The target is a transcriptional regulator with an XRE-family helix-turn-helix domain, from Microvirga flocculans. Its binding site is mostly helical, combining a hydrophobic surface toward the C-terminus with part of an N-terminal helix and a nearby loop.

The target sequence, which may cover only one domain: MSTDPPDILRQVRGRMQALRLTQAEVAKACRVTQPHLSKLLSGKIKMGRKTAAALSEWLARSELPAEENGELRRIVEGLMAAPPEKRMQIMQLLRAVQQIAH

The starting design, a 79-residue minibinder: MRGIEEAIDEMVRILRELLPENPELVREFRRRLERNHEEVRRLVEEEGVDERLVRKKFVLRTARLLKAIYDEVERRERA

A model of the two together, with the target as the first chain:
């Protein structure tokens, strides 16, 4: 769909709410200052071409933050360490969890 | 949302087998996953958030809940 500035800002707000991100976290990820992002989101300034590209690139990312990927890995490893009599069922459970991503 | 309901059903089936003495934990697990499933639908369809990202977030939330259940069961068994 369109990547016009109003659509970009709507998507940024939606992603921030969905992932519970602060403006500071988004600004850091997009290499803009937080005051600049705040003014964009409130409509006080126009979005320049470089900023539009940076936000669009951030919106296109489909990966979890590295901390969350590490957390997921540790949880999976902990569950896989289950006693032998439960291990097959836990592996089946984890396969079902992974199907959520597909 | 394709495949999520089937995944939830399968997880619940397996958890019932793993936790026969804790059916309330399995019911709460299902309730939370159904709630998260509806949130995934809303985020993707109504707010336009990237589906792959939202599904990965759902995977993490599901993993966290499984860890919490596992820890609670171990705590009950030691008590």
């Amino acid at each position: 769909m369109s990547t016009d500035p109003p659509d970009i800002l709507r998507q940024v707000r939606g992603r921030m709410q969905a992932l519970r991100l602060t403006q500071a976290e988004v600004a850091k990820a997009c290499r803009v200052t937080q005051p600049h992002l705040s003014k964009l989101l409130s409509g006080k300034i126009k979005m320049g071409r470089k900023t539009a590209a940076a936000l669009s690139e951030w919106l296109a990312r489909s990966e979890l933050p590295a901390e969350e990927n590490g957390e997921l890995r540790r949880i999976v490893e902990g569950l896989m360490a289950a006693p032998p009599e439960k291990r097959m069922q836990i592996m089946q459970l984890l396969r079902a969890v992974q199907q959520i991503a597909h | 949302m394709r495949g999520i309901e089937e995944a939830i059903d399968e997880m619940v089936r397996i958890l019932r087998e793993l936790l026969p003495e804790n059916p309330e934990l399995v019911r709460e697990f299902r309730r939370r996953l159904e709630r998260n499933h509806e949130e995934v639908r809303r985020l993707v369809e109504e707010e336009g958030v990237d589906e792959r990202l939202v599904r990965k977030k759902f995977v993490l939330r599901t993993a966290r809940l499984l860890k919490a259940i596992y820890d609670e069961v171990e705590r009950r068994e030691r008590a």

Binder helix 1 lies along target Q89, L93 and A96, and helix 2 touches target A18. Helix 3 runs from target L19 and the S62–L64 loop across target L72, I75 and I100. All structures and binding changes here are computed predictions, unconfirmed by measurement. Each trial mutates the binder and is compared with the working design, the best one so far.

Trial 1 introduces L53→F and R61→K, which are predicted to strengthen the association relative to the starting design. The old leucine touches target R15, L19, S62 and L64, while phenylalanine rests on R15 and L19 alone. Binder position 61 loses a marginal contact with target A18, and binder D50 loses its hydrogen bond to target S62. These losses do not explain a gain, though a flat ring may fit the arginine and leucine side chains better. Both mutations enter the working design.

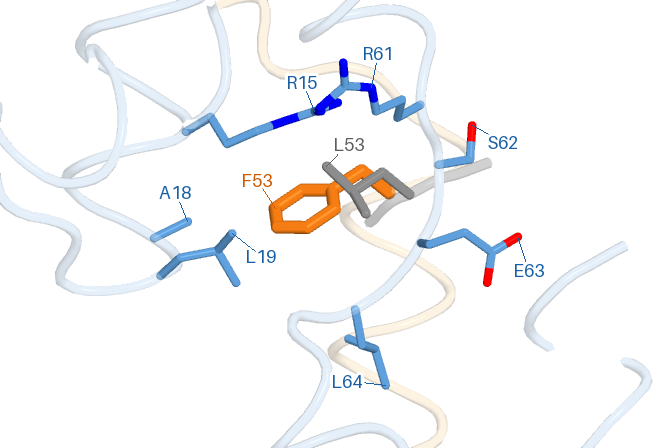
L53→F is shown near target R15, L19, S62 and L64, with the old side chain gray, the new one orange and target residues blue. The close-ups each come from a single predicted structure, whose polar contacts are dashed; the text follows the consensus of the predictions, so the two can differ.

Under trial 2's E17→I and R55→S, predicted binding is worse. Isoleucine settles against target Q89, which the glutamate only grazes. Serine keeps contact with target A101 but loses arginine's packing against target I100 and its hydrogen bond to that backbone. The short side chain's lack of reach may be the cost. Neither mutation is kept.

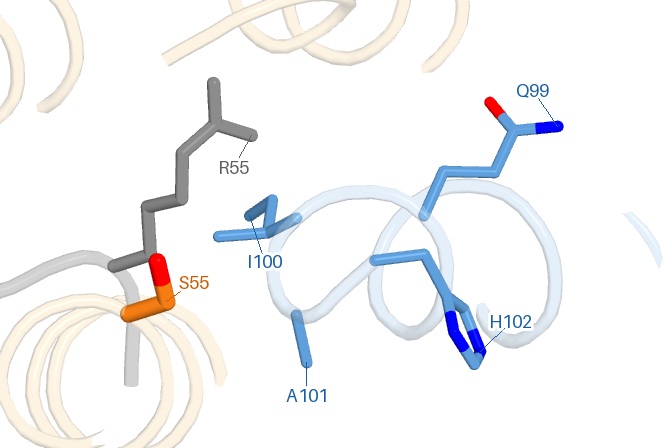
R55→S is shown beside target Q99, I100, A101 and H102.

In trial 3, the pair F53→Y and L66→K likely loses heavily on predicted binding against the working design. Beforehand, binder F53 lies against target R15 and L19, and binder L66 against target L93. The variant cannot be placed reliably, so its contacts are unknown. Burying a lysine on a hydrophobic surface is usually costly, but tyrosine's added hydroxyl could also contribute. Both are discarded.

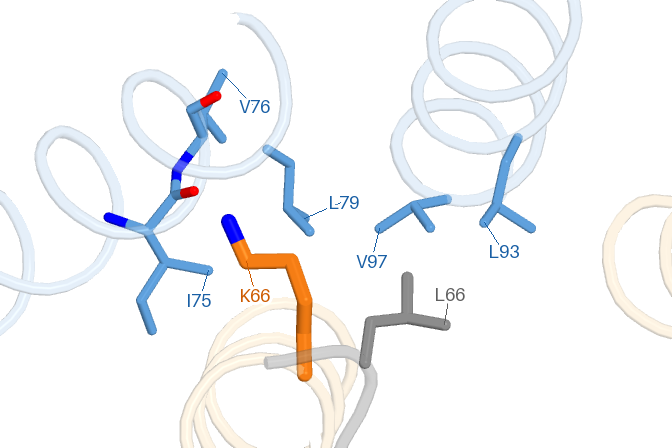
L66→K is overlaid on the working design's pose, near target I75, L79, L93 and V97.

Trial 4 makes A7→L and K56→A, and the variant's computed affinity probably stays level with the working design. Leucine turns glancing contacts with target A96, Q99 and I100 into real packing. Alanine still touches target L64 but gives up lysine's salt bridge to target E63 and hydrogen bond to the target S62 backbone. Either gain and loss cancel, or neither matters much. The working design is unchanged.

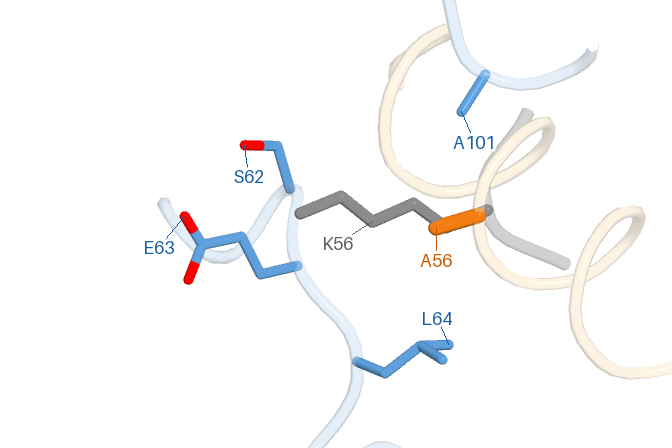
K56→A is shown with target S62, E63 and L64.

Following R52→S and F53→L in trial 5, predicted affinity decreases. Binder position 52 only brushes target S62 with either side chain. Leucine at 53 regains target S62 and L64, and binder D50 recovers its hydrogen bond, yet the broader contact brings no net benefit. Together with trial 1, this suggests a preference for phenylalanine, although neither trial changes it alone. The pair is dropped.

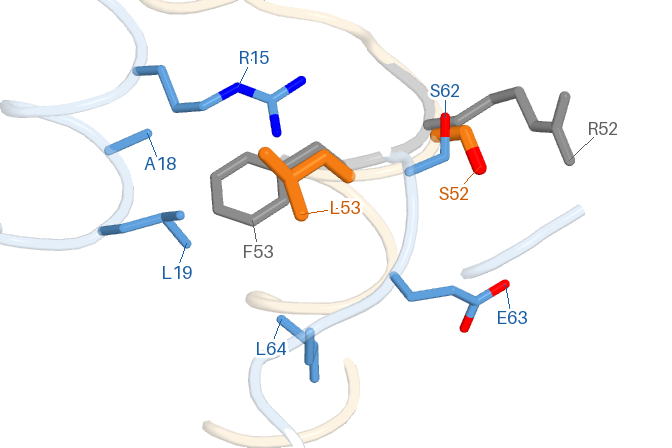
F53→L and R52→S appear with target R15, L19, S62 and L64.

Bearing F53→A and R55→N in trial 6, the binder is expected to bind less strongly. Alanine still reaches target R15 and L19, but offers much less surface than a ring. Asparagine, like serine earlier, loses the hydrogen bond to the target I100 backbone. Helix 1 contacts also shift, with binder I4 and A7 meeting target I100 as binder M11 leaves it. Either shortened side chain could be responsible, and neither is retained.

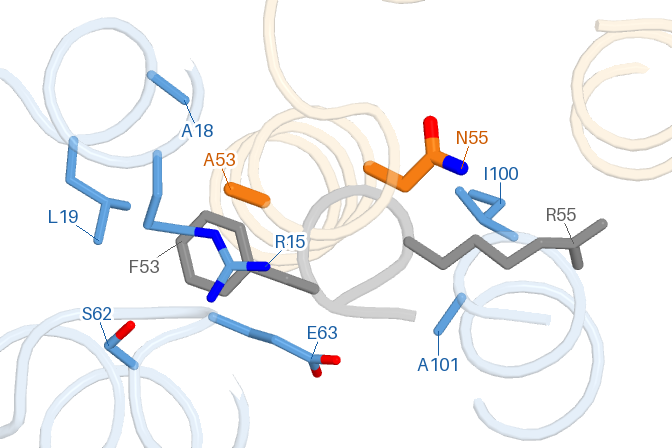
F53→A and R55→N appear with target R15, L19, I100 and A101.

Relative to the working design, trial 7's L60→A and A63→L do not appreciably alter the modelled association. Shrinking binder position 60 gives up target E68 and E71 while keeping L72. Enlarging position 63 trades target I75 for L72, V76 and V97. Hydrophobic bulk moves one turn along the helix, perhaps replacing what is removed, and binder R64 gains a salt bridge to target E68. The working design stands.

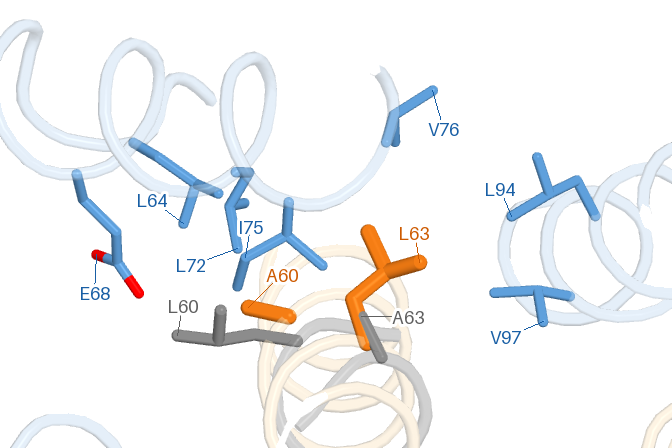
L60→A and A63→L are shown among target E68, L72, I75, V76 and V97.

Under K56→A and K57→V in trial 8, predicted binding is better. The lysines give up their salt bridges to target E63 and E68, respectively. Alanine keeps target L64, while valine holds target L19 and exchanges L64 for A18. Elsewhere, binder R42 and D50 form hydrogen bonds to target Q17 and S62, and binder L43 reaches target G14. A compact nonpolar residue at 57 may seat the binder more snugly on the target's N-terminal helix. The tie in trial 4, which includes K56→A, points toward valine without isolating it. Both mutations join the working design.

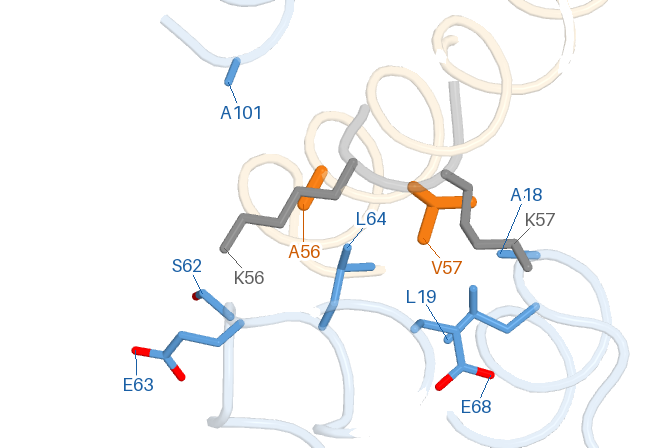
K57→V and K56→A are shown with target A18, L19, E63, L64 and E68.

In trial 9, the combination of V57→N and L60→V likely loses by a wide margin on computed binding. Asparagine keeps target L19 but loses A18, and brings a polar amide to a nonpolar patch. Valine at 60 scarcely reaches target E68, E71 and L72, against which leucine rests. Thinner packing on neighbouring helical turns plausibly explains the drop. Neither mutation goes forward.

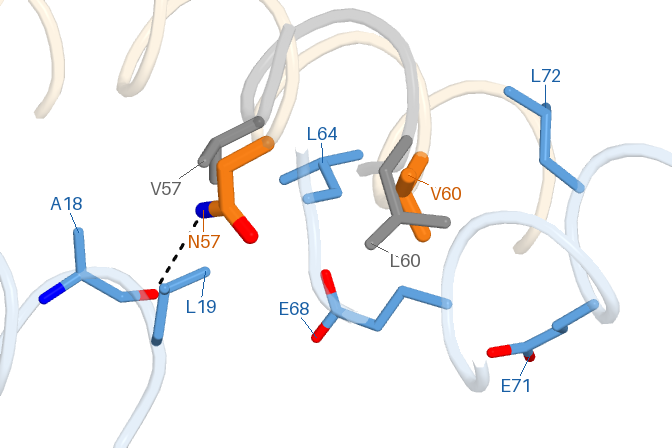
L60→V and V57→N are shown near target A18, L19, E68, E71 and L72.

Trial 10 makes L43→K and L60→I, and predicted affinity probably sinks far below that of the working design. Binder L43 fits against the small target residues G14 and A18, whereas lysine only skims target Q17 and A18. Isoleucine at 60 keeps target L72 and adds L64, but leaves E68 and E71. The hydrogen bonds from binder R42 and D50 also vanish. Charge at a close helix contact, altered branching at 60, or both may be at fault. The pair is set aside.

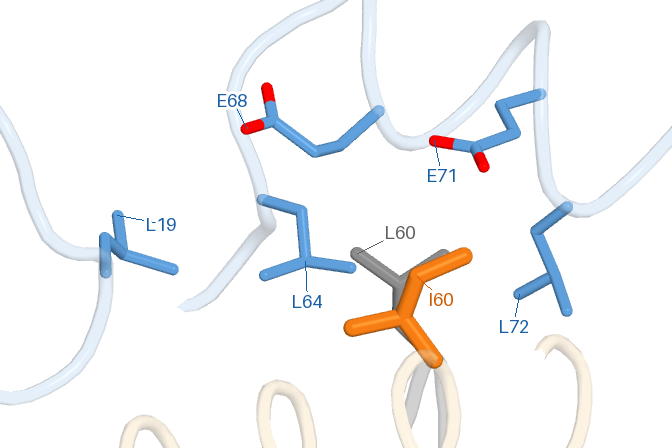
L60→I is shown among target L64, E68, E71 and L72.

Following A63→V and Y70→F in trial 11, modelled affinity is roughly maintained. Valine keeps target I75 and adds L72, while phenylalanine keeps target L79 and adds I90 and L93. This hydrophobic surface appears to accommodate both, but extra contacts need not bring an advantage. The working design keeps A63 and Y70.

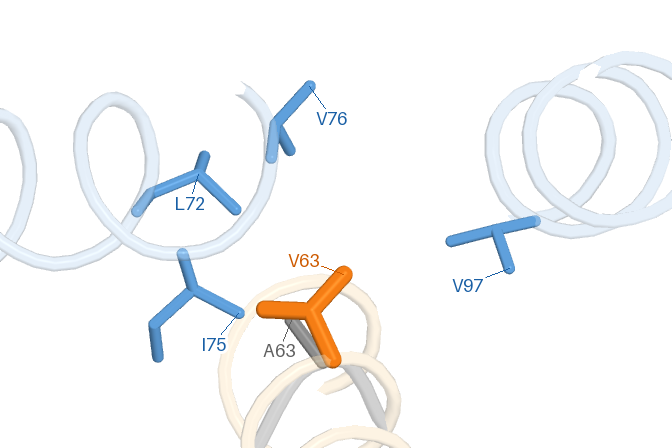
A63→V appears beside target L72, I75, V76 and V97.

Bearing I4→A and L18→V in trial 12, the binder is predicted to bind with about the same strength. Binder I4 has only a faint contact with target I100 to lose. Valine at 18 holds target Q89 but no longer reaches K86. These positions near the ends of helix 1 seem tolerant of smaller side chains. Neither mutation is adopted.

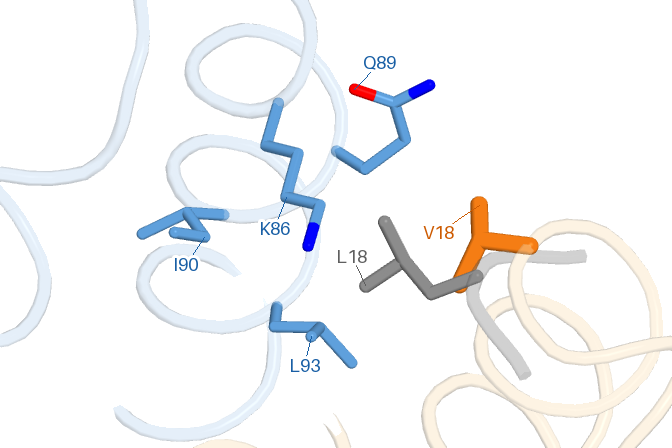
L18→V appears beside target K86, Q89, I90 and L93.

Relative to the working design, trial 13's E47→L and F53→L greatly weaken the predicted association. Binder E47 had rested against target R10, and binder F53 against target R15, L19 and S62. No dependable arrangement emerges for the variant, so new contacts cannot explain the result. Leucine at 53 is compatible with a defined complex in earlier designs, which suggests that E47→L or the changed surroundings add to the damage. Both are rejected.

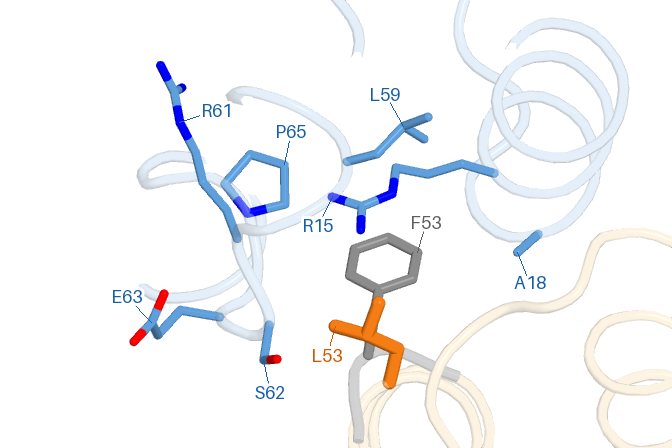
F53→L is overlaid on the working design's pose, near target R15, A18 and S62.

Under E47→D and F53→E in trial 14, computed binding is much worse. At binder position 47, packing against target R10 gives way to a hydrogen bond involving the backbone. Glutamate at 53 forms a salt bridge with target R15 but loses target L19 and S62. An exposed charge pair may be a poor substitute for a ring covering nonpolar surface, though the aspartate could share the blame. The working design stays as it is.

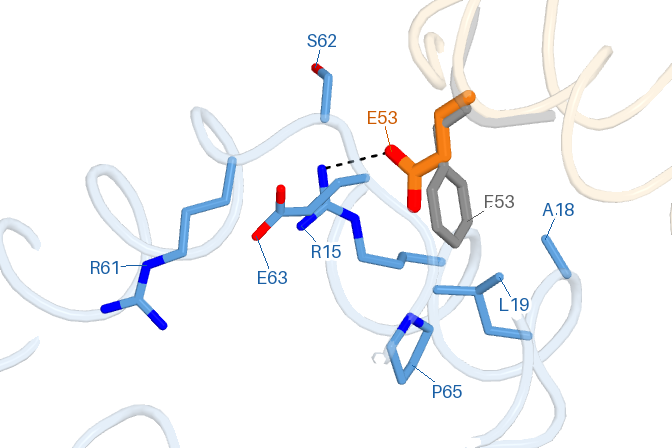
F53→E is shown with target R15, A18, L19 and S62.

In trial 15, the pair E47→D and D50→E likely ties with the working design on predicted binding. Binder position 47 shifts its contact from target R10 to G14, and glutamate at 50 preserves the hydrogen bond to target S62. Both mutations conserve negative charge. Since E47→D is tolerated here, F53→E becomes the likelier cause of the previous loss. Neither mutation is carried forward.

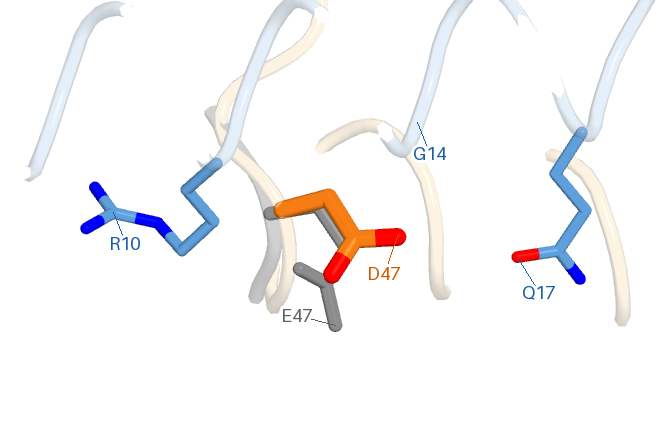
E47→D is shown near target R10, G14 and Q17.

Trial 16 makes E47→Y and A63→R, and modelled affinity probably falls far below that of the working design. The original residues touch target R10 and I75, respectively, but the variant has no trustworthy placement to compare. Position 63 accepts leucine and valine in other trials, so arginine's charge and length may suit that hydrophobic surface poorly. Removing the acid near target R10 may also hurt, as it may in trial 13. Both mutations are discarded.

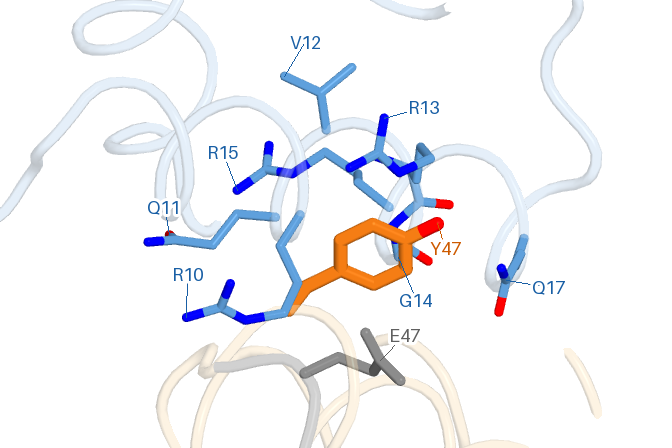
E47→Y is overlaid on the working design's pose, near target R10, Q11, G14 and Q17.

Following L18→M and K67→V in trial 17, predicted affinity is essentially maintained. Methionine keeps target Q89 and exchanges K86 for L93. Valine keeps target I75 and adds L79. Binder M11 and I14 meanwhile lose some packing, which may offset the additions. The working design remains unchanged.

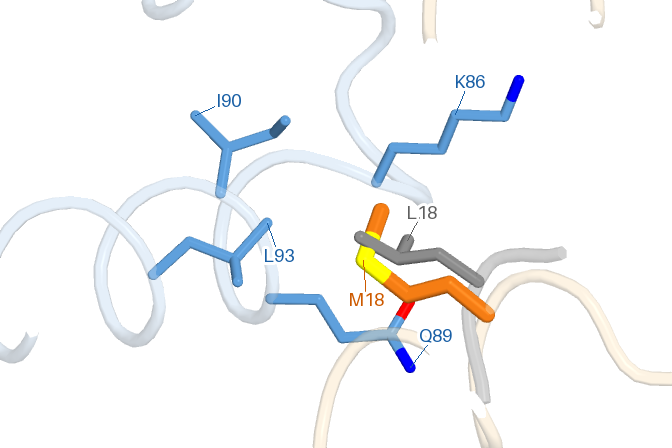
L18→M is shown with target K86, Q89, I90 and L93.

The best design overall comes from trial 8 and carries L53→F, K56→A, K57→V and R61→K. It is predicted to bind far better than the starting design, and its interface is modelled with confidence.

Its sequence: MRGIEEAIDEMVRILRELLPENPELVREFRRRLERNHEEVRRLVEEEGVDERFVRAVFVLKTARLLKAIYDEVERRERA

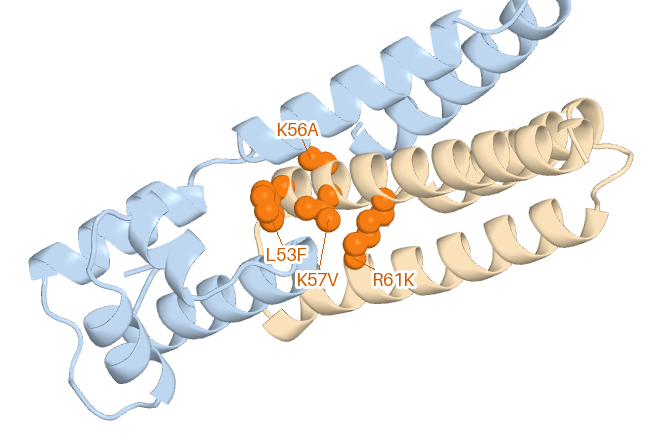
The whole final complex is shown with the target pale blue, the binder pale orange and the side chains that differ from the start as orange spheres.

For this target, the predictions favor a binder whose helix 3 presents well-fitted nonpolar side chains, although paired mutations make each single-position preference an inference. Against target G14, R15, A18 and L19, they favor phenylalanine at binder position 53, a compact hydrophobic residue such as valine at 57, and leucine at 43. Alanine suffices at 56. Farther along, binder L60, a small or medium nonpolar residue at 63, and L66 cover target L72, I75 and L93, supported by binder M11, I14, V59 and T62, which remain untested. Among polar binder residues, the predictions favor arginine at 55, long enough to reach the target I100 backbone, and an acid at 47 near target R10.

Binder positions 4, 7, 18, 67 and 70 appear tolerant of the nonpolar replacements tried. The changes to avoid, on these predictions, are charge at 43, 53, 63 or 66, asparagine at 57, a shorter residue at 55, and replacement of L60 without compensating bulk nearby. Close nonpolar fit appears to count for more than additional salt bridges or a longer list of contacts.